# Exploring a minibinder for an Agrobacterium DUF2267 protein

The starting design is a 67-residue, three-helix minibinder that rests its first and third helices against the target, a DUF2267 domain-containing protein from Agrobacterium.

Target sequence: MAALEKSQAGSRLMTVPEDYRNASDDFEAFLLDLRDISGLQTTHQCYTMLQGVFQVFRRRLDVADAARFVSKLPLLLGALFISDWDIAEPLRPFVQIDAMNREVKTLRHNHNVSVDDAIQCVSQALRRDMGELGLSEALRDLPPEASNFWSL

Starting binder: REEVVKKLFEVKAKAKEEGDSEEEILDKAIDLAEEMLEEIEDPDDEDAKFLRAVIIPLNAELEEANQ

Co-folded model of the target and the binder:
């Protein structure tokens, strides 16, 4: 019906709800890709894994770097990145990827269904969604360890 | 968008440092996001779009915390 006609400028009511509706569809597609990549059974499990990976990454960024990264993400991925309440604990150094993947498992409290390579799975899903250039742009001004985090 | 994100991170971090509960942290983040949104007159402004996108999941988390 009117699903793809949201680009019309000047429609105040259509613009606001349509922009959000399109962003929700894009986010659902991202979670479906993550499900296929990770082998997890549900998009809810993918959502909680994504939250954990973002939290592990954010712990390594100061506020300025985190804000730069978020500002270049697709709308709802950026919103999710900042919605987590456990944000500003002491900065942690980037470490071996296996250790950071174990941190992700810890942050997914109450769930045994977690993959050992959560960071890599999210990295692949981000590259599918944003493209290599889009992800590179989001990482451009961040420390080189941030780029290494998403390199696989 | 970067300035908005910095303010949201800072209010959440300050509330956690002050010992606020999860519900109080979410309330403060939502209040700040709504304040910033009210100051933006253009509904198509990129910051306004981002703030509306942030408020929805924050409210969902608040409802879960109150359960």
């Amino acid at each position: 019906m009117a699903a793809l006609e949201k680009s019309q400028a000047g429609s105040r009511l259509m613009t606001v709800p349509e922009d959000y509706r399109n962003a929700s569809d894009d986010f659902e597609a991202f979670l479906l890709d993550l499900r296929d990549i990770s082998g997890l059974q549900t998009t809810h499990q993918c959502y909680t894994m994504l939250q954990g990976v973002f939290q592990v990454f954010r712990r390594r960024l100061d506020v300025a770097d985190a804000a730069r990264f978020v500002s270049k993400l697709p709308l709802l991925l950026g919103a999710l990145f900042i919605s987590d309440w456990d944000i500003a604990e002491p900065l942690r150094p980037f470490v071996q990827i296996d250790a950071m993947n174990r941190e992700v498992k810890t942050l997914r409290h109450n769930h045994n269904v977690s993959v050992d390579d959560a960071i890599q799975c999210v990295s692949q899903a981000l590259r599918r969604d944003m493209g290599e250039l889009g992800l590179s742009e989001a990482l451009r001004d961040l420390p080189p360890e941030a780029s290494n985090f998403w390199s696989l | 968008r970067e300035e908005v994100v910095k303010k949201l991170f800072e209010v959440k971090a300050k509330a956690k440092e002050e010992g606020d509960s999860e519900e109080e942290i979410l309330d403060k983040a939502i209040d700040l996001a709504e304040e910033m949104l009210e100051e933006i007159e253009d509904p198509d402004d990129e910051d306004a779009k981002f703030l509306r996108a942030v408020i929805i999941p924050l409210n969902a988390e608040l409802e879960e915390a109150n359960q």

Binder V5, L8, F9, F50 and V54 cover a nonpolar patch that includes target V63, A67, V70, A79 and I82. Around it, binder E2 and K16 form salt bridges with target R68 and D86, respectively, while binder R1 and K12 hydrogen-bond to the target backbone.

All structures and binding effects here are computed predictions, not laboratory measurements. Each mutant is compared with its parent, the best design so far.

## 1. L8F

Problem: What does L8F do in helix 1?

Solution: Predicted binding is about the same, and the parent stays. Both leucine and phenylalanine lie against target I82, and the larger ring finds no additional partner.

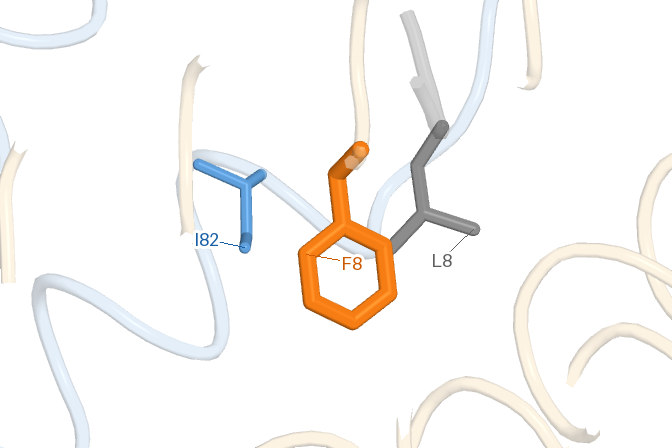
L8F beside target I82, with the old side chain gray, the new one orange and the target blue. Dashes in these pictures mark polar contacts in a single prediction; only those that persist from model to model count as bonds in the text.

## 2. K16E

Problem: How does the charge reversal K16E in helix 1 fare?

Solution: It leaves predicted binding essentially unchanged and is not kept. The salt bridge to target D86 gives way to contacts with target I87 and A88, including a backbone hydrogen bond, which may compensate.

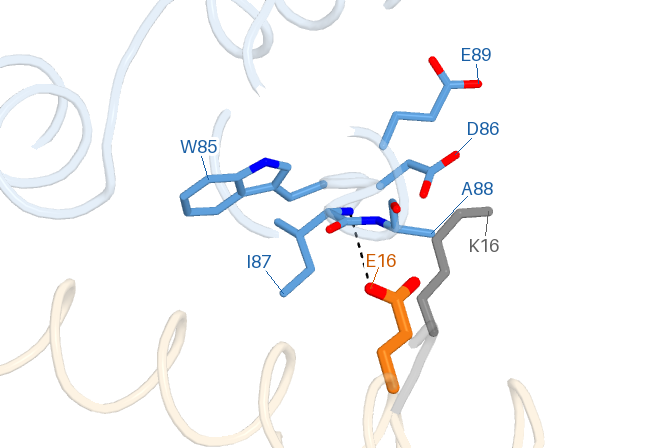
K16E near target D86, I87 and A88.

## 3. E2M, K6D, F50Y

Problem: What follows from combining E2M, K6D and F50Y?

Solution: The mutant is predicted to bind more weakly and is dropped. Methionine cannot keep the salt bridge to target R68, aspartate brings a short, charged side chain near target V63, and tyrosine adds a hydroxyl by target V70 and L75. Any could contribute, but the mutant's placement is uncertain.

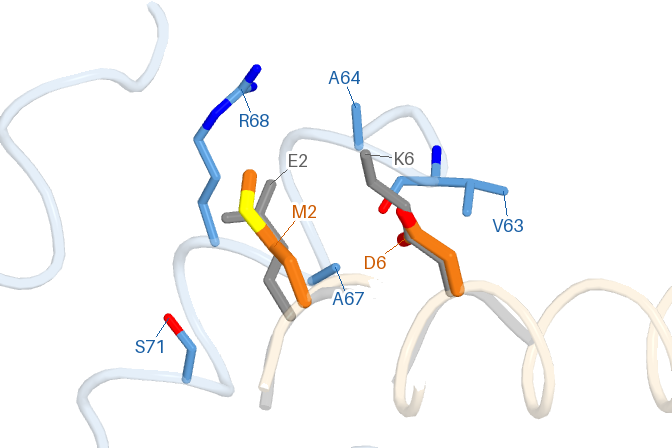
E2M and K6D overlaid on the parent's pose, near target V63, A67 and R68.

## 4. E2G, E22A, L58V

Problem: What happens with E2G, E22A and L58V, one in each helix?

Solution: This is a poorer predicted binder, so the parent remains. Glycine removes the charge paired with target R68 and may loosen helix 1, while valine shortens the side chain facing target S83. Binder E22 has no consistent target partner to lose. Without a reliable model, the cause stays open.

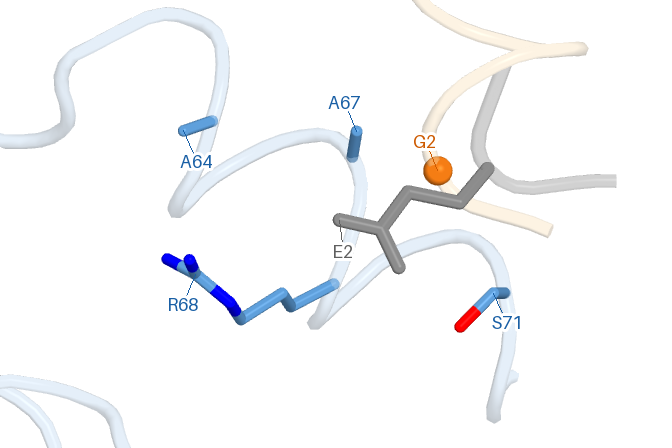
E2G near target A67 and R68.

## 5. A13G, V54I, L58F

Problem: Do A13G, V54I and L58F alter predicted binding?

Solution: The mutant is predicted to bind about as well as the parent, which stays. In helix 3, I54 still meets target A79 and I82, and F58 still meets target S83. Binder G13 only grazes target I87.

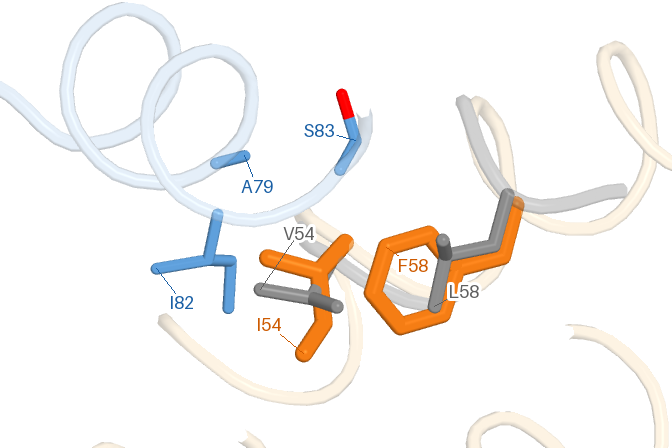
V54I and L58F with target A79, I82 and S83.

## 6. I56L

Problem: What comes of I56L in helix 3?

Solution: Predicted binding holds level, and the substitution is not adopted. Leucine keeps contact with target Y20 and reaches target L13, while binder A13 meets target I87. Extra contacts need not bring a predicted gain.

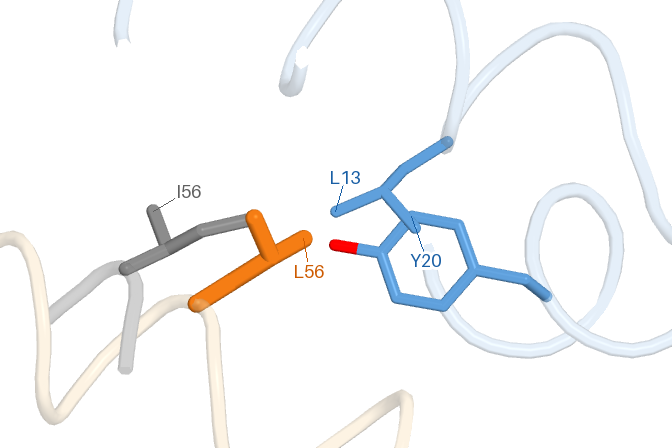
I56L beside target L13 and Y20.

## 7. R1K, F9P, E22L

Problem: How does the design respond to R1K, F9P and E22L?

Solution: Weaker binding is predicted, and the parent stands. Binder F9 nestles among target V63, A66, A67, F81 and I82. Proline removes that ring and tends to break helices, making it a plausible cause, though it is not tested alone and the mutant cannot be placed reliably.

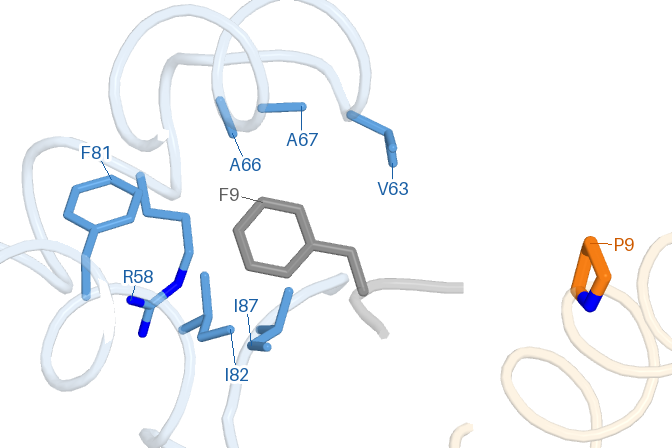
F9P overlaid on the parent's pose, among target V63, A66, F81 and I82.

## 8. V54E

Problem: What is the effect of V54E in helix 3?

Solution: The mutant is a poorer predicted binder and is set aside. Valine sits against nonpolar target A79 and I82. No dependable arrangement emerges for glutamate, but burying an unpaired charge there is probably costly.

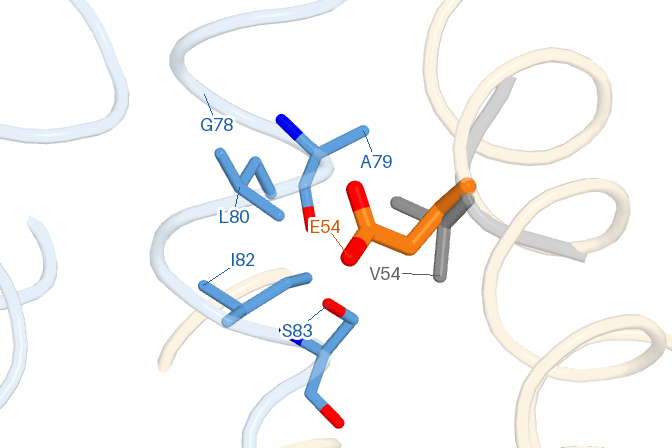
V54E overlaid on the parent's pose, by target A79 and I82.

## 9. E2D, D44F, A53I

Problem: Where do E2D, D44F and A53I lead?

Solution: They lead to weaker predicted binding, and none is kept. Aspartate may reach target R68 less easily, and isoleucine may crowd target L75, where alanine fits. Binder D44 lies in a loop without lasting target contact. The modelled complex is too uncertain to settle the cause.

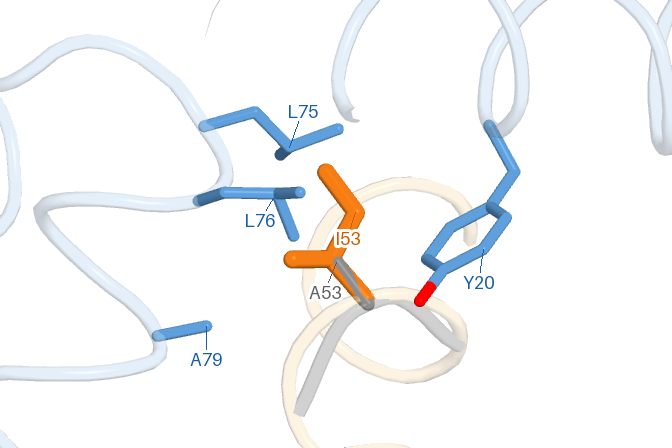
A53I overlaid on the parent's pose, near target Y20, L75 and L76.

## 10. R1M, A13L, E22K

Problem: What do R1M, A13L and E22K do together?

Solution: The mutant is predicted to bind more tightly and becomes the parent. Binder M1 gives up arginine's hydrogen bonds to the target backbone but stays against target S71. Binder L13 and K22, at previously unengaged positions, reach target E89 and W85, respectively. The broader interface may explain the gain, though no single substitution can be credited.

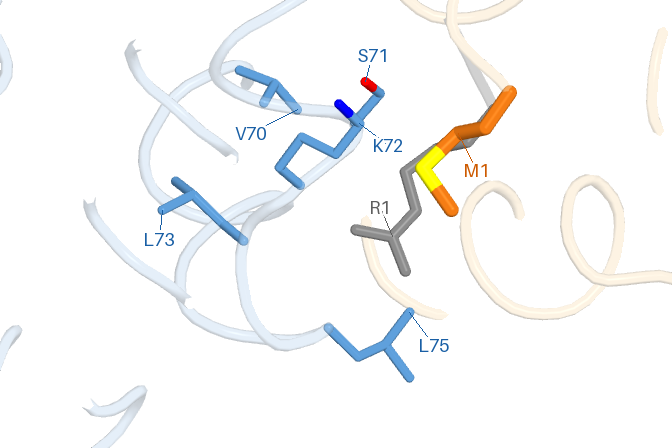
R1M near target V70, S71 and L73.

## 11. M1Q, L13M, E61V

Problem: How do M1Q, L13M and E61V affect this parent?

Solution: They make a poorer predicted binder and are discarded. In the parent, M1 meets target S71, L13 meets target E89, and E61 brushes target Q51 and S83. With no trustworthy placement for the mutant, these contacts do not explain the loss.

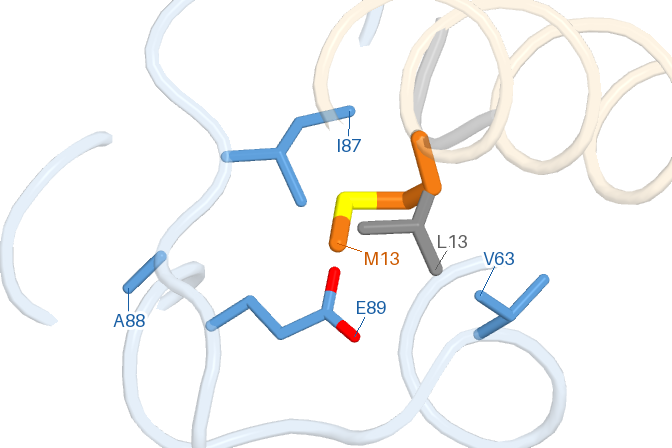
Binder L13M overlaid on the parent's pose, near target V63, I87 and E89.

## 12. K16E

Problem: What does K16E do in the current background?

Solution: Predicted binding is again little changed, so lysine stays. Glutamate touches target I87 but loses the hydrogen bond to its backbone and the salt bridge to target D86. That bridge appears dispensable.

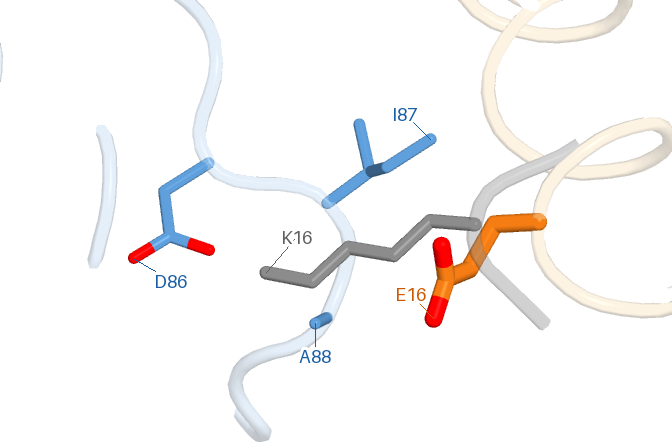
K16E beside target D86, I87 and A88.

## 13. L26Y

Problem: How does L26Y in helix 2 compare?

Solution: It gives a comparable predicted binder and is not carried forward. Leucine only skims target S83, whereas tyrosine hydrogen-bonds to its backbone. The bond may merely replace one with water.

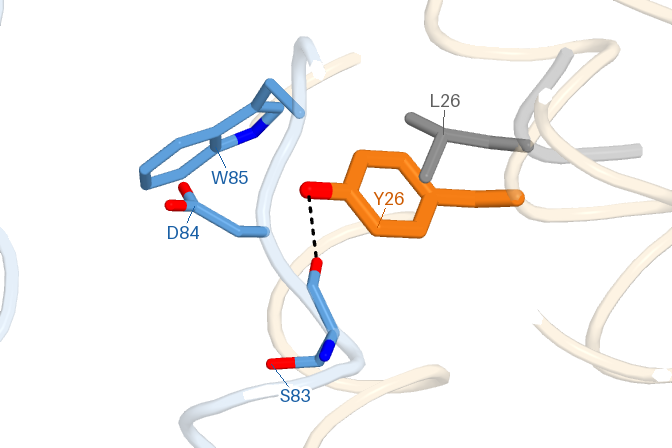
L26Y near target S83, D84 and W85.

## 14. K6M, A53G, V54K

Problem: What results from K6M, A53G and V54K?

Solution: The mutant is predicted to bind far more weakly, and the parent remains. Lysine would put a charge against target A79 and I82, echoing V54E. Glycine removes the methyl group touching target Y20 and L75, and methionine replaces a neighbor of target V63. Charge burial is a likely contributor, but the geometry is unresolved.

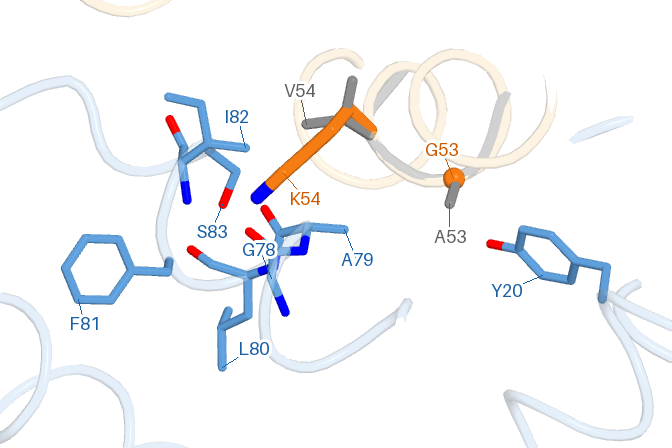
A53G and V54K overlaid on the parent's pose, near target Y20, A79 and I82.

## 15. K6Y, V54Y, E61L

Problem: What about K6Y, V54Y and E61L?

Solution: Predicted binding weakens, and all three are dropped. The tyrosines may be too bulky, at position 6 beside target V63 or at 54 beside target A79 and I82. Leucine removes a polar group near target Q51. No reliable structure distinguishes these possibilities.

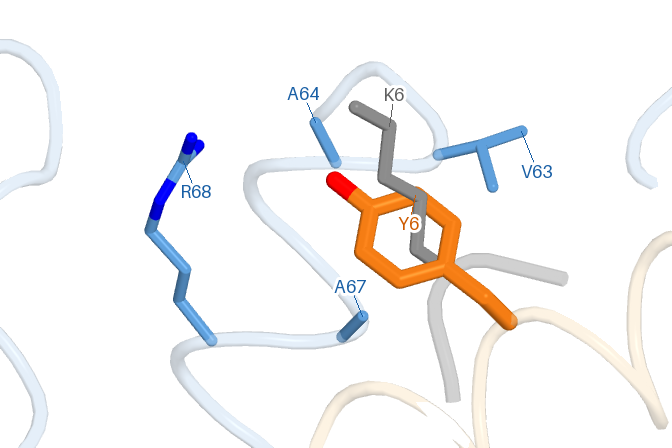
K6Y near target V63, A64 and A67.

## 16. F9L

Problem: What does F9L change in helix 1?

Solution: This mutant is a better predicted binder and becomes the parent. Leucine keeps contact with target V63, A66 and I82 while giving up target R58 and F81. Binder V5 gains contact with target I82, and binder K16 loses its salt bridge. The smaller side chain may let the helix settle more comfortably.

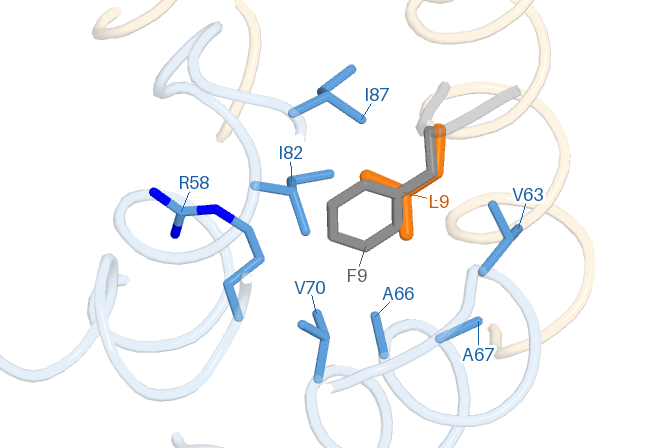
F9L among target R58, V63, A66 and I82.

## 17. L32H, P57I, L58D

Problem: How do L32H, P57I and L58D fare together?

Solution: Tighter binding is predicted, and all three pass into the new parent. Where proline touches target A79 and S83, I57 lies against nonpolar target L76, A79 and L80. Removing proline may also steady helix 3. Binder D58 has only faint contact with target S83, position 32 stays unengaged, and the E2 salt bridge disappears as that of K16 returns. P57I is a plausible source of the gain but is not isolated.

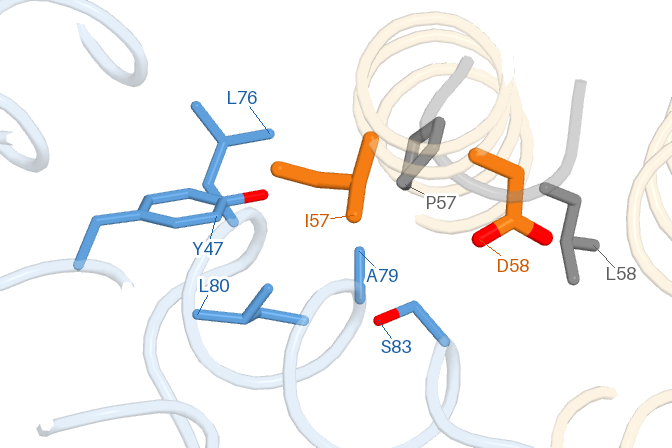
P57I and L58D near target L76, A79, L80 and S83.

## 18. L9W, L51R, A53S

Problem: What is the outcome of L9W, L51R and A53S?

Solution: The mutant is a far poorer predicted binder, so the parent stays. Tryptophan may overfill the space by target V63 and I82, and serine adds polarity beside target L75 and L76. Binder L51 has no regular target contact, so arginine might instead disturb the binder's fold. These remain inferences, as the complex is not reliably modelled.

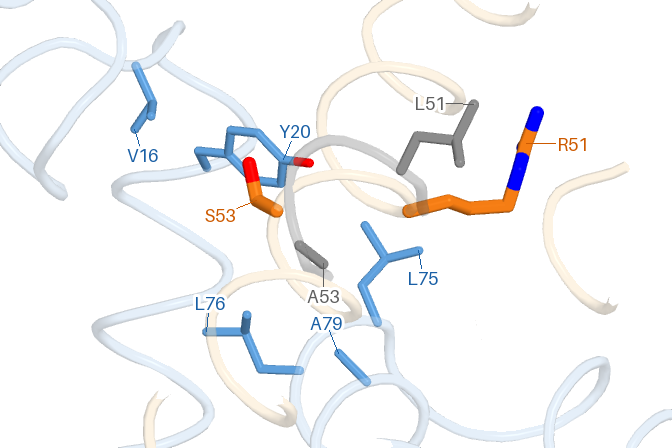
A53S and L51R overlaid on the parent's pose, near target Y20, L75 and L76.

## The resulting design

Mutant 17 is the best overall and a far better predicted binder than the start, with a confidently modelled interface. It carries R1M, F9L, A13L, E22K, L32H, P57I and L58D.

Final binder: MEEVVKKLLEVKLKAKEEGDSKEEILDKAIDHAEEMLEEIEDPDDEDAKFLRAVIIIDNAELEEANQ

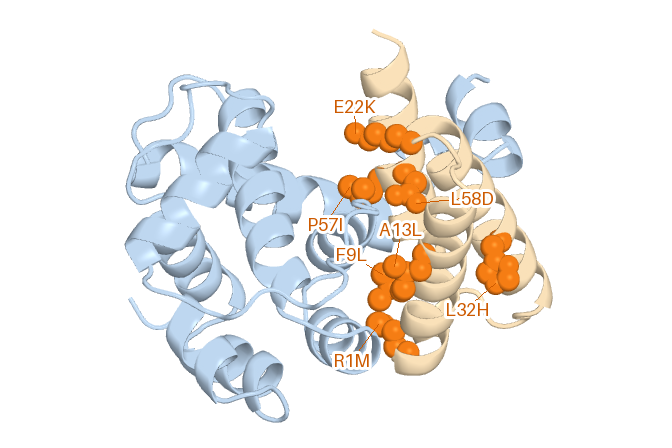
The final complex, with the target pale blue, the binder pale orange and side chains that differ from the start as orange spheres.

## What does this target want from a binder?

The predictions favor two helices presenting closely fitted nonpolar side chains. On helix 1, V5, L8 and L9 cover target V63, A67, V70 and I82, with leucine preferred to phenylalanine at position 9. On helix 3, aromatic F50, small A53 and aliphatic V54, I56 and I57 cover target Y20, L75, L76, A79 and L80.

Polar residues line the rim: binder K12 hydrogen-bonds to the backbone of target I82 and S83, binder R52 pairs with target D19, and binder E61 hydrogen-bonds to target Y47 and Q51. None is tested alone, and the salt bridge from binder K16 appears optional.

The predictions most clearly disfavor charge at binder position 54. Combined substitutions also suggest, less firmly, avoiding tyrosine there, proline or tryptophan at 9, and glycine, serine or isoleucine in place of A53.